# A minibinder for a Bradyrhizobium discoidin domain-containing protein

Target sequence: MTALTQLIGSEGRAQRAVSPSAVDTSFTLATGGAAQAQLYDSNDATPAADPGGLTASTHAAYDFGAAKSIARVRTITAPTNGFGASVVFAIQYSDTNLTSGFTTASTITVNAGTSQLSDKQIGDFGAHRYWRIVYQSGTTGGNAWLGELTFYERY

Starting minibinder: DPIEYFFAIKKNRYLLIKIYKDKDNAYEEKIDYEIEVYKDGPANPLYKIKKRGTIEEAAEDLVKILKKYFGLEDVDYEEILEYVEEIVEIARR

All structures and binding effects here are model predictions, and experiments might show something different.

## Step 1: P2->R + E79->R

With P2->R + E79->R, computed binding fell sharply. The binder's P2, in the opening loop, had grazed target Q15 and R16, while E79, in the second helix, had rested against target L4. The variant could not be placed reliably, perhaps because it brought extra positive charge to an arginine-rich surface.

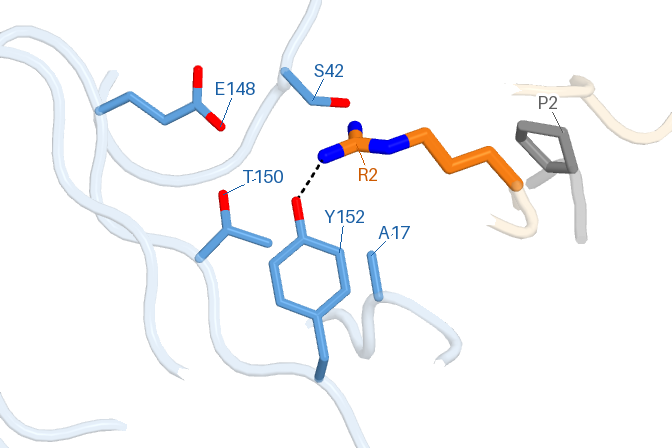
P2->R with target A17, E148 and Y152; the old side chain is gray, the new one orange and the target's residues blue. Each close-up shows one of several predicted models, with close polar atoms joined by dashes; the text follows the consensus of the predictions, so the two can differ.

## Step 2: E4->H + A43->G

E4->H + A43->G was predicted to bind far more weakly than the parent sequence. The binder's first-strand E4 had formed a salt bridge with target R72, leaned on Y152 and paired backbones with Q15; its loop residue A43 had skimmed target S115 to L117. No dependable complex emerged. Histidine cannot supply the negative charge, a plausible cause.

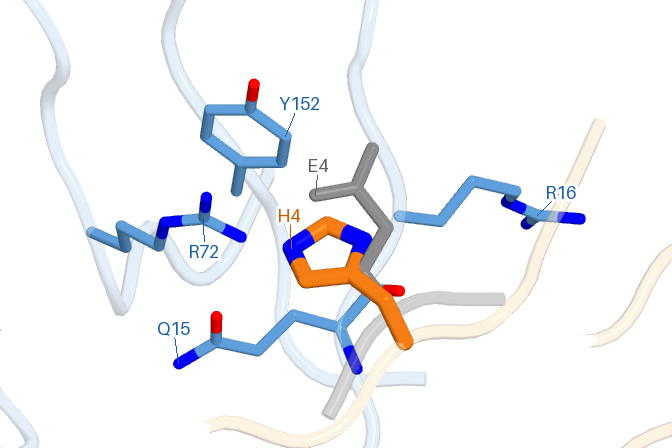
E4->H, overlaid on the parent's pose, with target Q15, R72 and Y152.

## Step 3: F7->I + L15->M

Computed binding dropped steeply after F7->I + L15->M, leaving the docking uncertain. The binder's first-strand F7 had covered target L7 and G12, whereas its second-strand L15 had only brushed L7. Isoleucine may not replace a broad ring on this nonpolar patch.

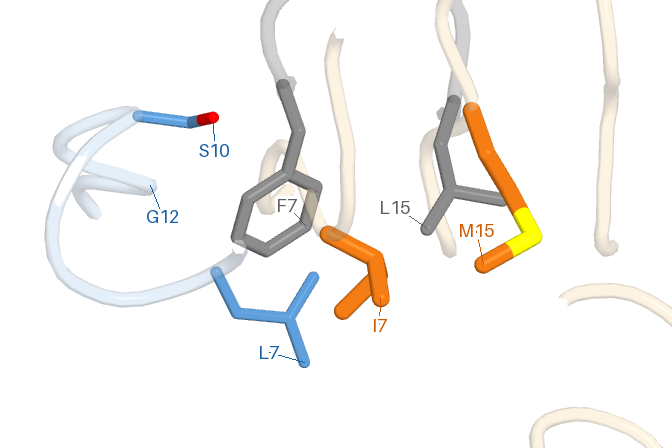
F7->I + L15->M, overlaid on the parent's pose, with target L7, S10 and G12.

## Step 4: Y5->F + K11->E

Y5->F + K11->E was predicted to bind far more tightly and became the parent sequence. In the binder's first strand, Y5 had lain against target R13 and A14; F5 kept only A14. Loop position 11 made no lasting contact as either residue. Elsewhere, binder A43 settled against target I76 and paired backbones with S115, and binder R93 gained a hydrogen bond to the target's Y155 backbone.

Phenylalanine may suit the nonpolar A14, and glutamate may improve the overall charge balance, but the swaps' contributions could not be separated.

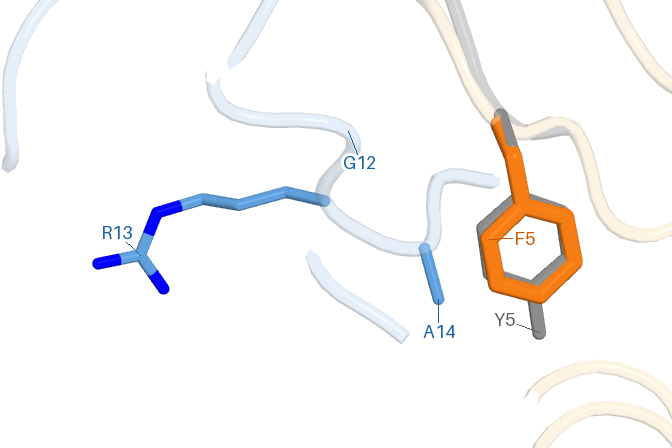
Y5->F with target G12, R13 and A14.

## Step 5: F5->N + F7->V

F5->N + F7->V sent computed binding far below the new parent's. The binder's F5 had met target A14, and its F7 had spanned target L7, S10 and G12. Removing both rings probably stripped too much nonpolar surface from the strand, and no convincing arrangement remained.

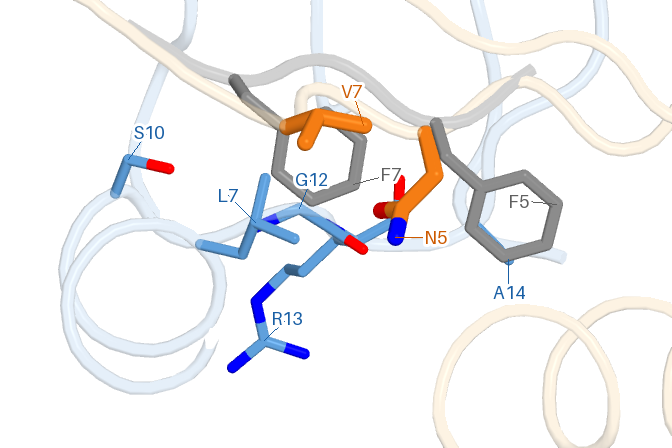
F5->N + F7->V, overlaid on the parent's pose, with target L7, G12 and A14.

## Step 6: L15->V + R93->Q

Much weaker binding was predicted for L15->V + R93->Q. The binder's L15 had lain just within reach of target L7, and its terminal R93 had hydrogen-bonded to target Y155. The variant's position was unresolved; a smaller residue at 15 might have loosened the binder's own packing.

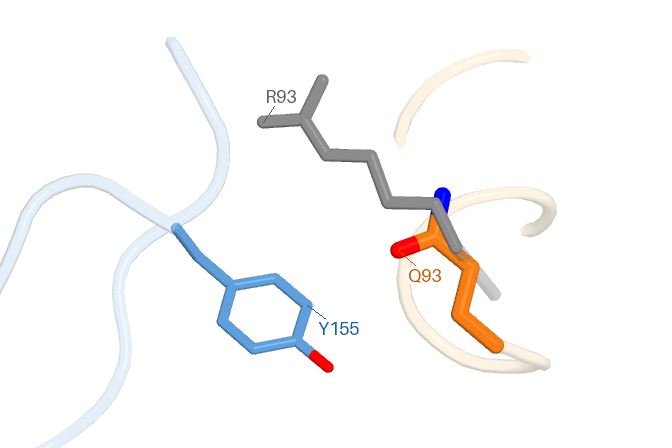
R93->Q with target Y155.

## Step 7: F6->I + R93->Y

For F6->I + R93->Y, computed binding went down heavily. The binder's first-strand F6 had rested on target Q121, where a flat ring may fit better than a branched chain. Tyrosine also removed the charged side chain beside target Y155. Without a trustworthy complex, neither explanation could be checked.

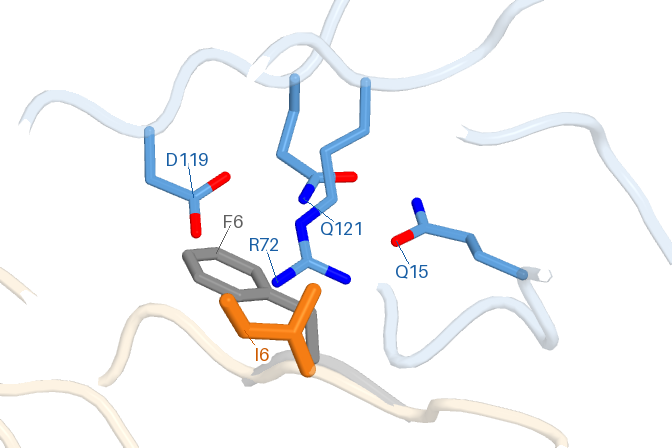
F6->I, overlaid on the parent's pose, with target R72, D119 and Q121.

## Step 8: I3->F + E4->Y

I3->F + E4->Y was predicted to bind much more weakly and had no well-defined placement. The binder's first-strand I3 had nestled among target A14, R16 and Y155. A ring may have crowded that space, while tyrosine at 4 gave up the charge that complemented target R72.

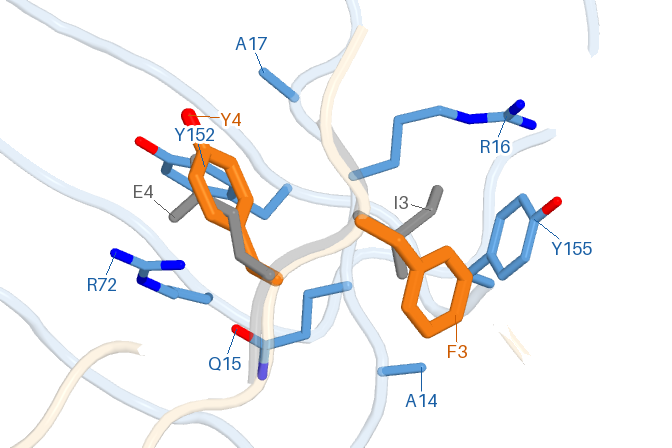
I3->F + E4->Y, overlaid on the parent's pose, with target A14, R16, R72 and Y155.

## Step 9: E79->K + R93->Q

E79->K + R93->Q lowered computed binding greatly. Where binder E79 had pressed against target L4, lysine only skimmed M1 and L4. Binder Q93 kept its main-chain hydrogen bond to target Y155 but lost the one to that residue's backbone. Other contacts shuffled: binder F6 moved from target Q121 to R72, D40 replaced G41 in pairing with target L117, and P42 replaced A43 against target I76.

Since Q93 still allowed a defined complex here, it may not have been the sole problem in step 6.

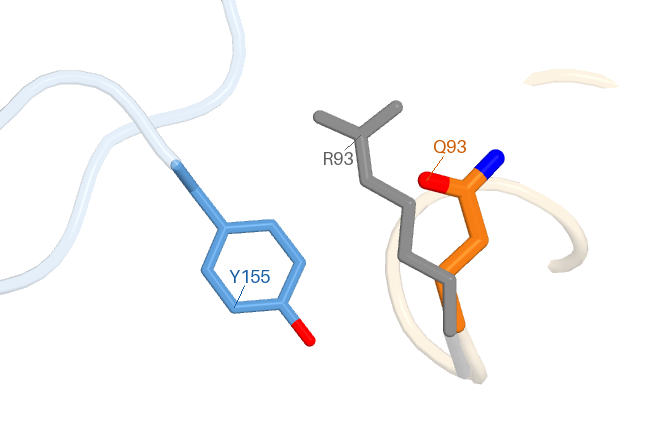
R93->Q with target Y155.

## Step 10: L16->Y + G41->L

The L16->Y + G41->L variant was predicted to bind more weakly. The binder's second-strand L16 had hardly reached target R72 and R74; tyrosine lay against R72 and hydrogen-bonded to D119. However, binder loop residue G41 had paired backbones with target L117, and leucine merely brushed that region. Binder E4 also lost target Y152, and A43 lost I76. The loop may need glycine's flexibility, with the new tyrosine contacts unable to compensate.

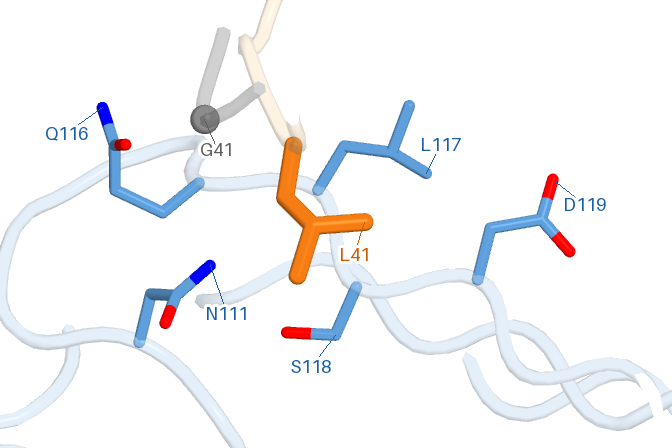
G41->L with target N111, Q116 and L117.

## Step 11: F5->N + F6->Y

A large fall in computed binding followed F5->N + F6->Y, and the docking became unreliable. The binder's rings had contacted target A14 and Q121, respectively. Both swaps added polar groups, which are costly to bury without hydrogen-bond partners.

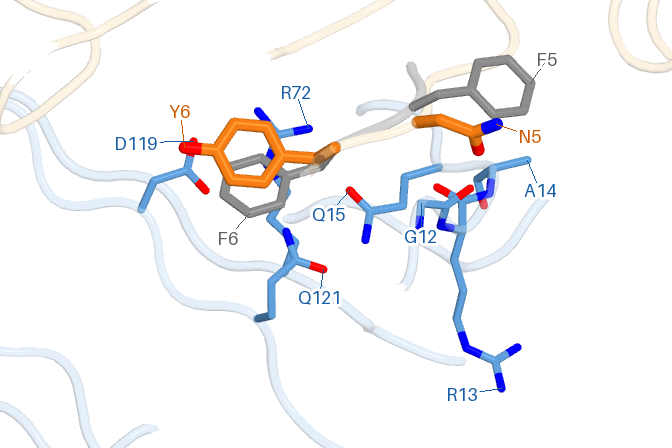
F5->N + F6->Y, overlaid on the parent's pose, with target A14, D119 and Q121.

## Step 12: I9->V + I90->R

I9->V + I90->R was predicted to bind far more weakly, with no credible complex. The binder's loop residue I9 had grazed target Q6 and L7, and its second-helix I90 had grazed target A14 and Y155. Such light contacts did not explain the loss, though a charge at 90 might have disturbed nonpolar packing.

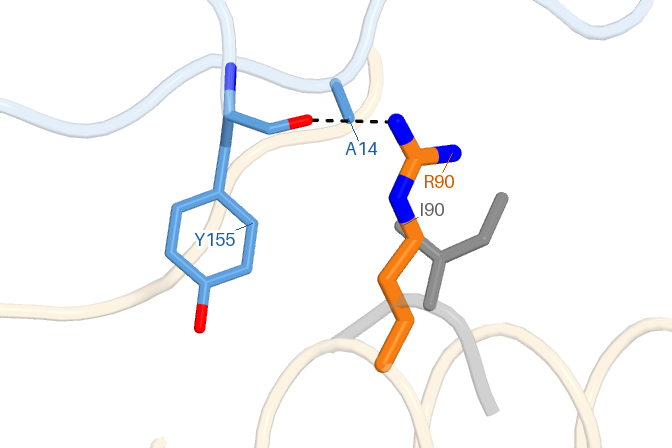
I90->R with target A14 and Y155.

## Step 13: E4->P + F6->Y

Computed binding plunged with E4->P + F6->Y, and the binder found no clear seat. Proline lacks both the charge for target R72 and the amide hydrogen used in strand pairing, so it probably also compromised the bond to target Q15. Any effect of adding a hydroxyl to the ring that had met target Q121 remained unknown.

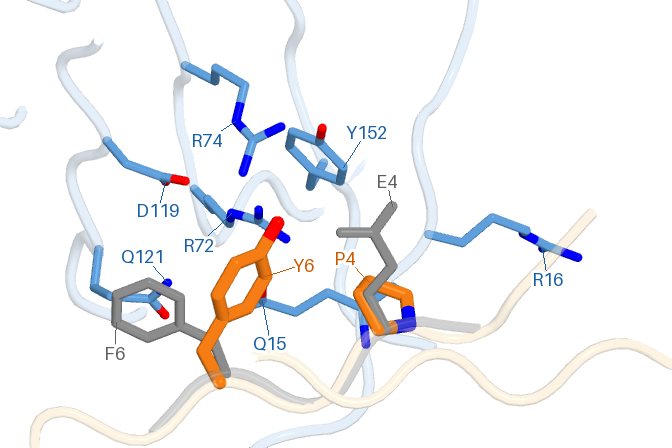
E4->P + F6->Y, overlaid on the parent's pose, with target Q15, R72 and Q121.

## Step 14: I3->V + A91->I

I3->V + A91->I gave much weaker predicted binding and an uncertain placement. Valine may have underfilled the space among target A14, R16 and Y155. The backbone of binder A91, late in the second helix, had hydrogen-bonded to target Y155, an approach that bulkier isoleucine could obstruct.

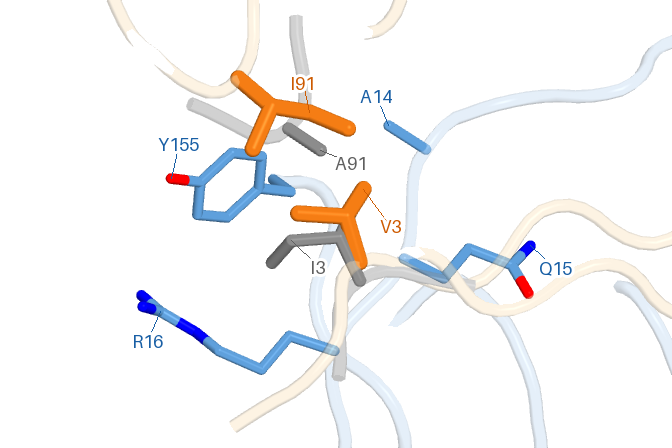
I3->V + A91->I, overlaid on the parent's pose, with target A14, R16 and Y155.

## Step 15: A8->M + I90->S

After A8->M + I90->S, computed binding was far lower, and the complex was poorly determined. Binder A8, in a loop, had only slight contact with target S10, as had I90 with target A14 and Y155. These contacts explained little, but serine, like arginine before it, removed a hydrophobic side chain that may support the helix.

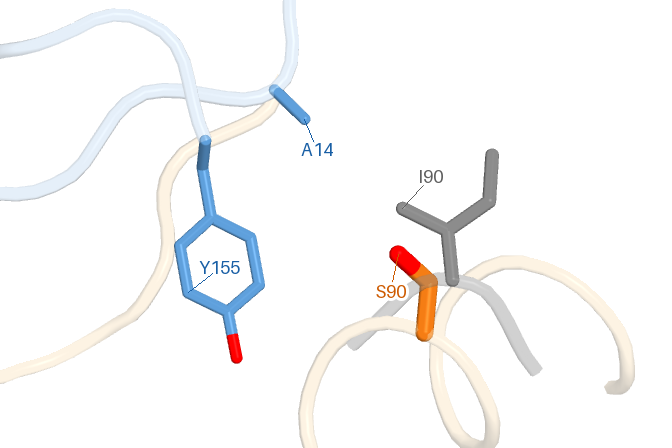
I90->S with target A14 and Y155.

## Step 16: I3->L + F5->M

I3->L + F5->M was predicted to bind much more weakly, again without reliable docking. Both binder positions had contacted target A14, with I3 also reaching R16 and Y155. Since both stayed hydrophobic, side-chain shape probably mattered at one or both.

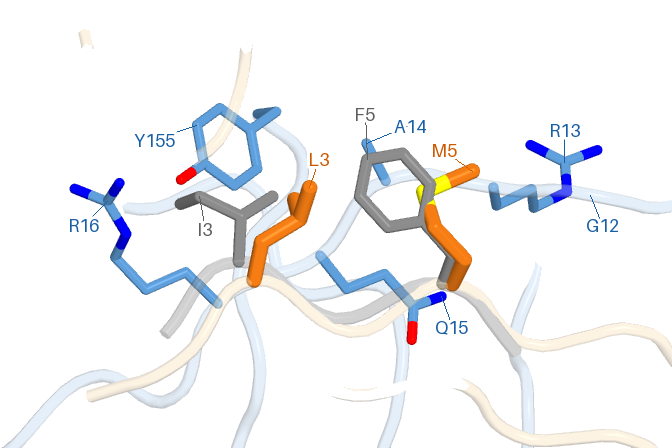
I3->L + F5->M with target A14, R16 and Y155.

## Step 17: L16->M + L66->V

With L16->M + L66->V, computed binding went down a long way. Binder M16 remained marginal, near target R72 and D119. In the binder's first helix, L66 had reached target L7, but valine made no lasting contact. The binder shifted: its L72 took up target L7 while Y83 lost it, and G41 and A43 lost their holds on target L117 and I76. Shortening residue 66 may have unseated the helical side of the interface.

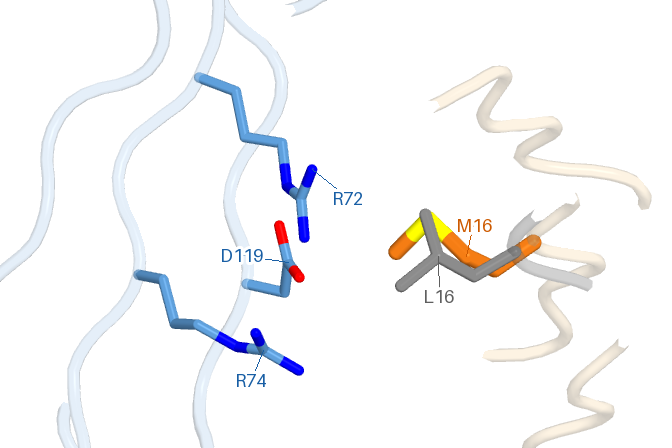
L16->M with target R72, R74 and D119.

## Step 18: D1->G + I9->L

D1->G + I9->L was predicted to bind more tightly and was kept. Binder D1 had brushed target R16, while glycine made no lasting contact. Binder L9 sat firmly against target Q6 and L7, which isoleucine had only grazed. Binder Y14 also gained contact with target D119, although R93 lost its bond to the target's Y155 backbone. Leucine's different branching may fit the target helix better, but neither swap was tested alone.

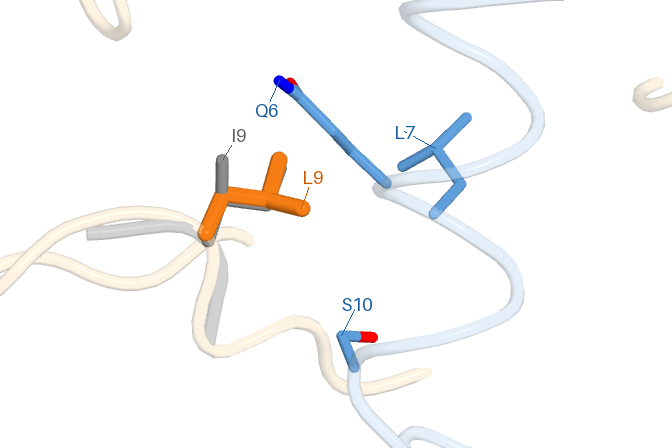
I9->L with target Q6, L7 and S10.

## The final design

The best design carried D1->G + Y5->F + I9->L + K11->E. It was predicted to bind far more tightly than the start, with a confidently modelled interface.

Final sequence: GPIEFFFALKENRYLLIKIYKDKDNAYEEKIDYEIEVYKDGPANPLYKIKKRGTIEEAAEDLVKILKKYFGLEDVDYEEILEYVEEIVEIARR

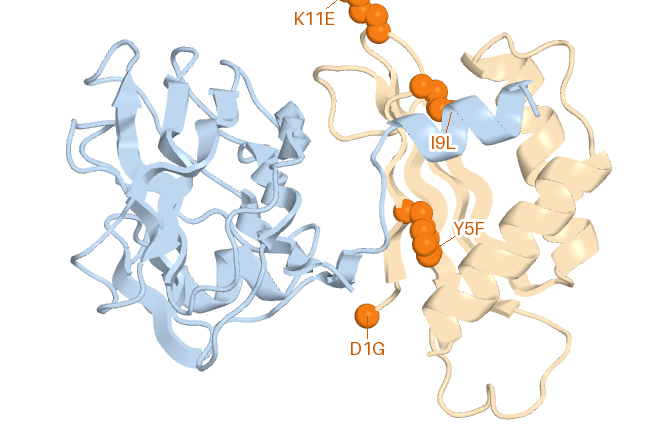
The final complex, with the target pale blue, the binder pale orange and side chains that differ from the start as orange spheres.

## What this target wants

Because swaps always came in pairs, preferences at single positions remained inferences. The predictions favored a binder whose first strand paired backbones with target G12 and Q15 and offered closely fitted side chains: isoleucine at 3 for target A14, R16 and Y155, glutamate at 4 for R72, and phenylalanines at 5, 6 and 7 for A14, D119/Q121 and L7, respectively.

They also favored hydrophobic cover of target A3, L4 and L7, supplied by binder L9, L66, L72, V75 and Y83. On another flank, the binder's small G41 and A43 paired backbones with target L117 and S115, while its Y14 hydrogen-bonded to D119 and its terminal R93 to Y155.

The modelled results argued against reshaping binder residues 3 to 7, enlarging G41, shortening L66, making I90 polar or turning E79 positive. Added positive charge deserved particular caution, since binder K18 and K21 already lay near target R74 and R16.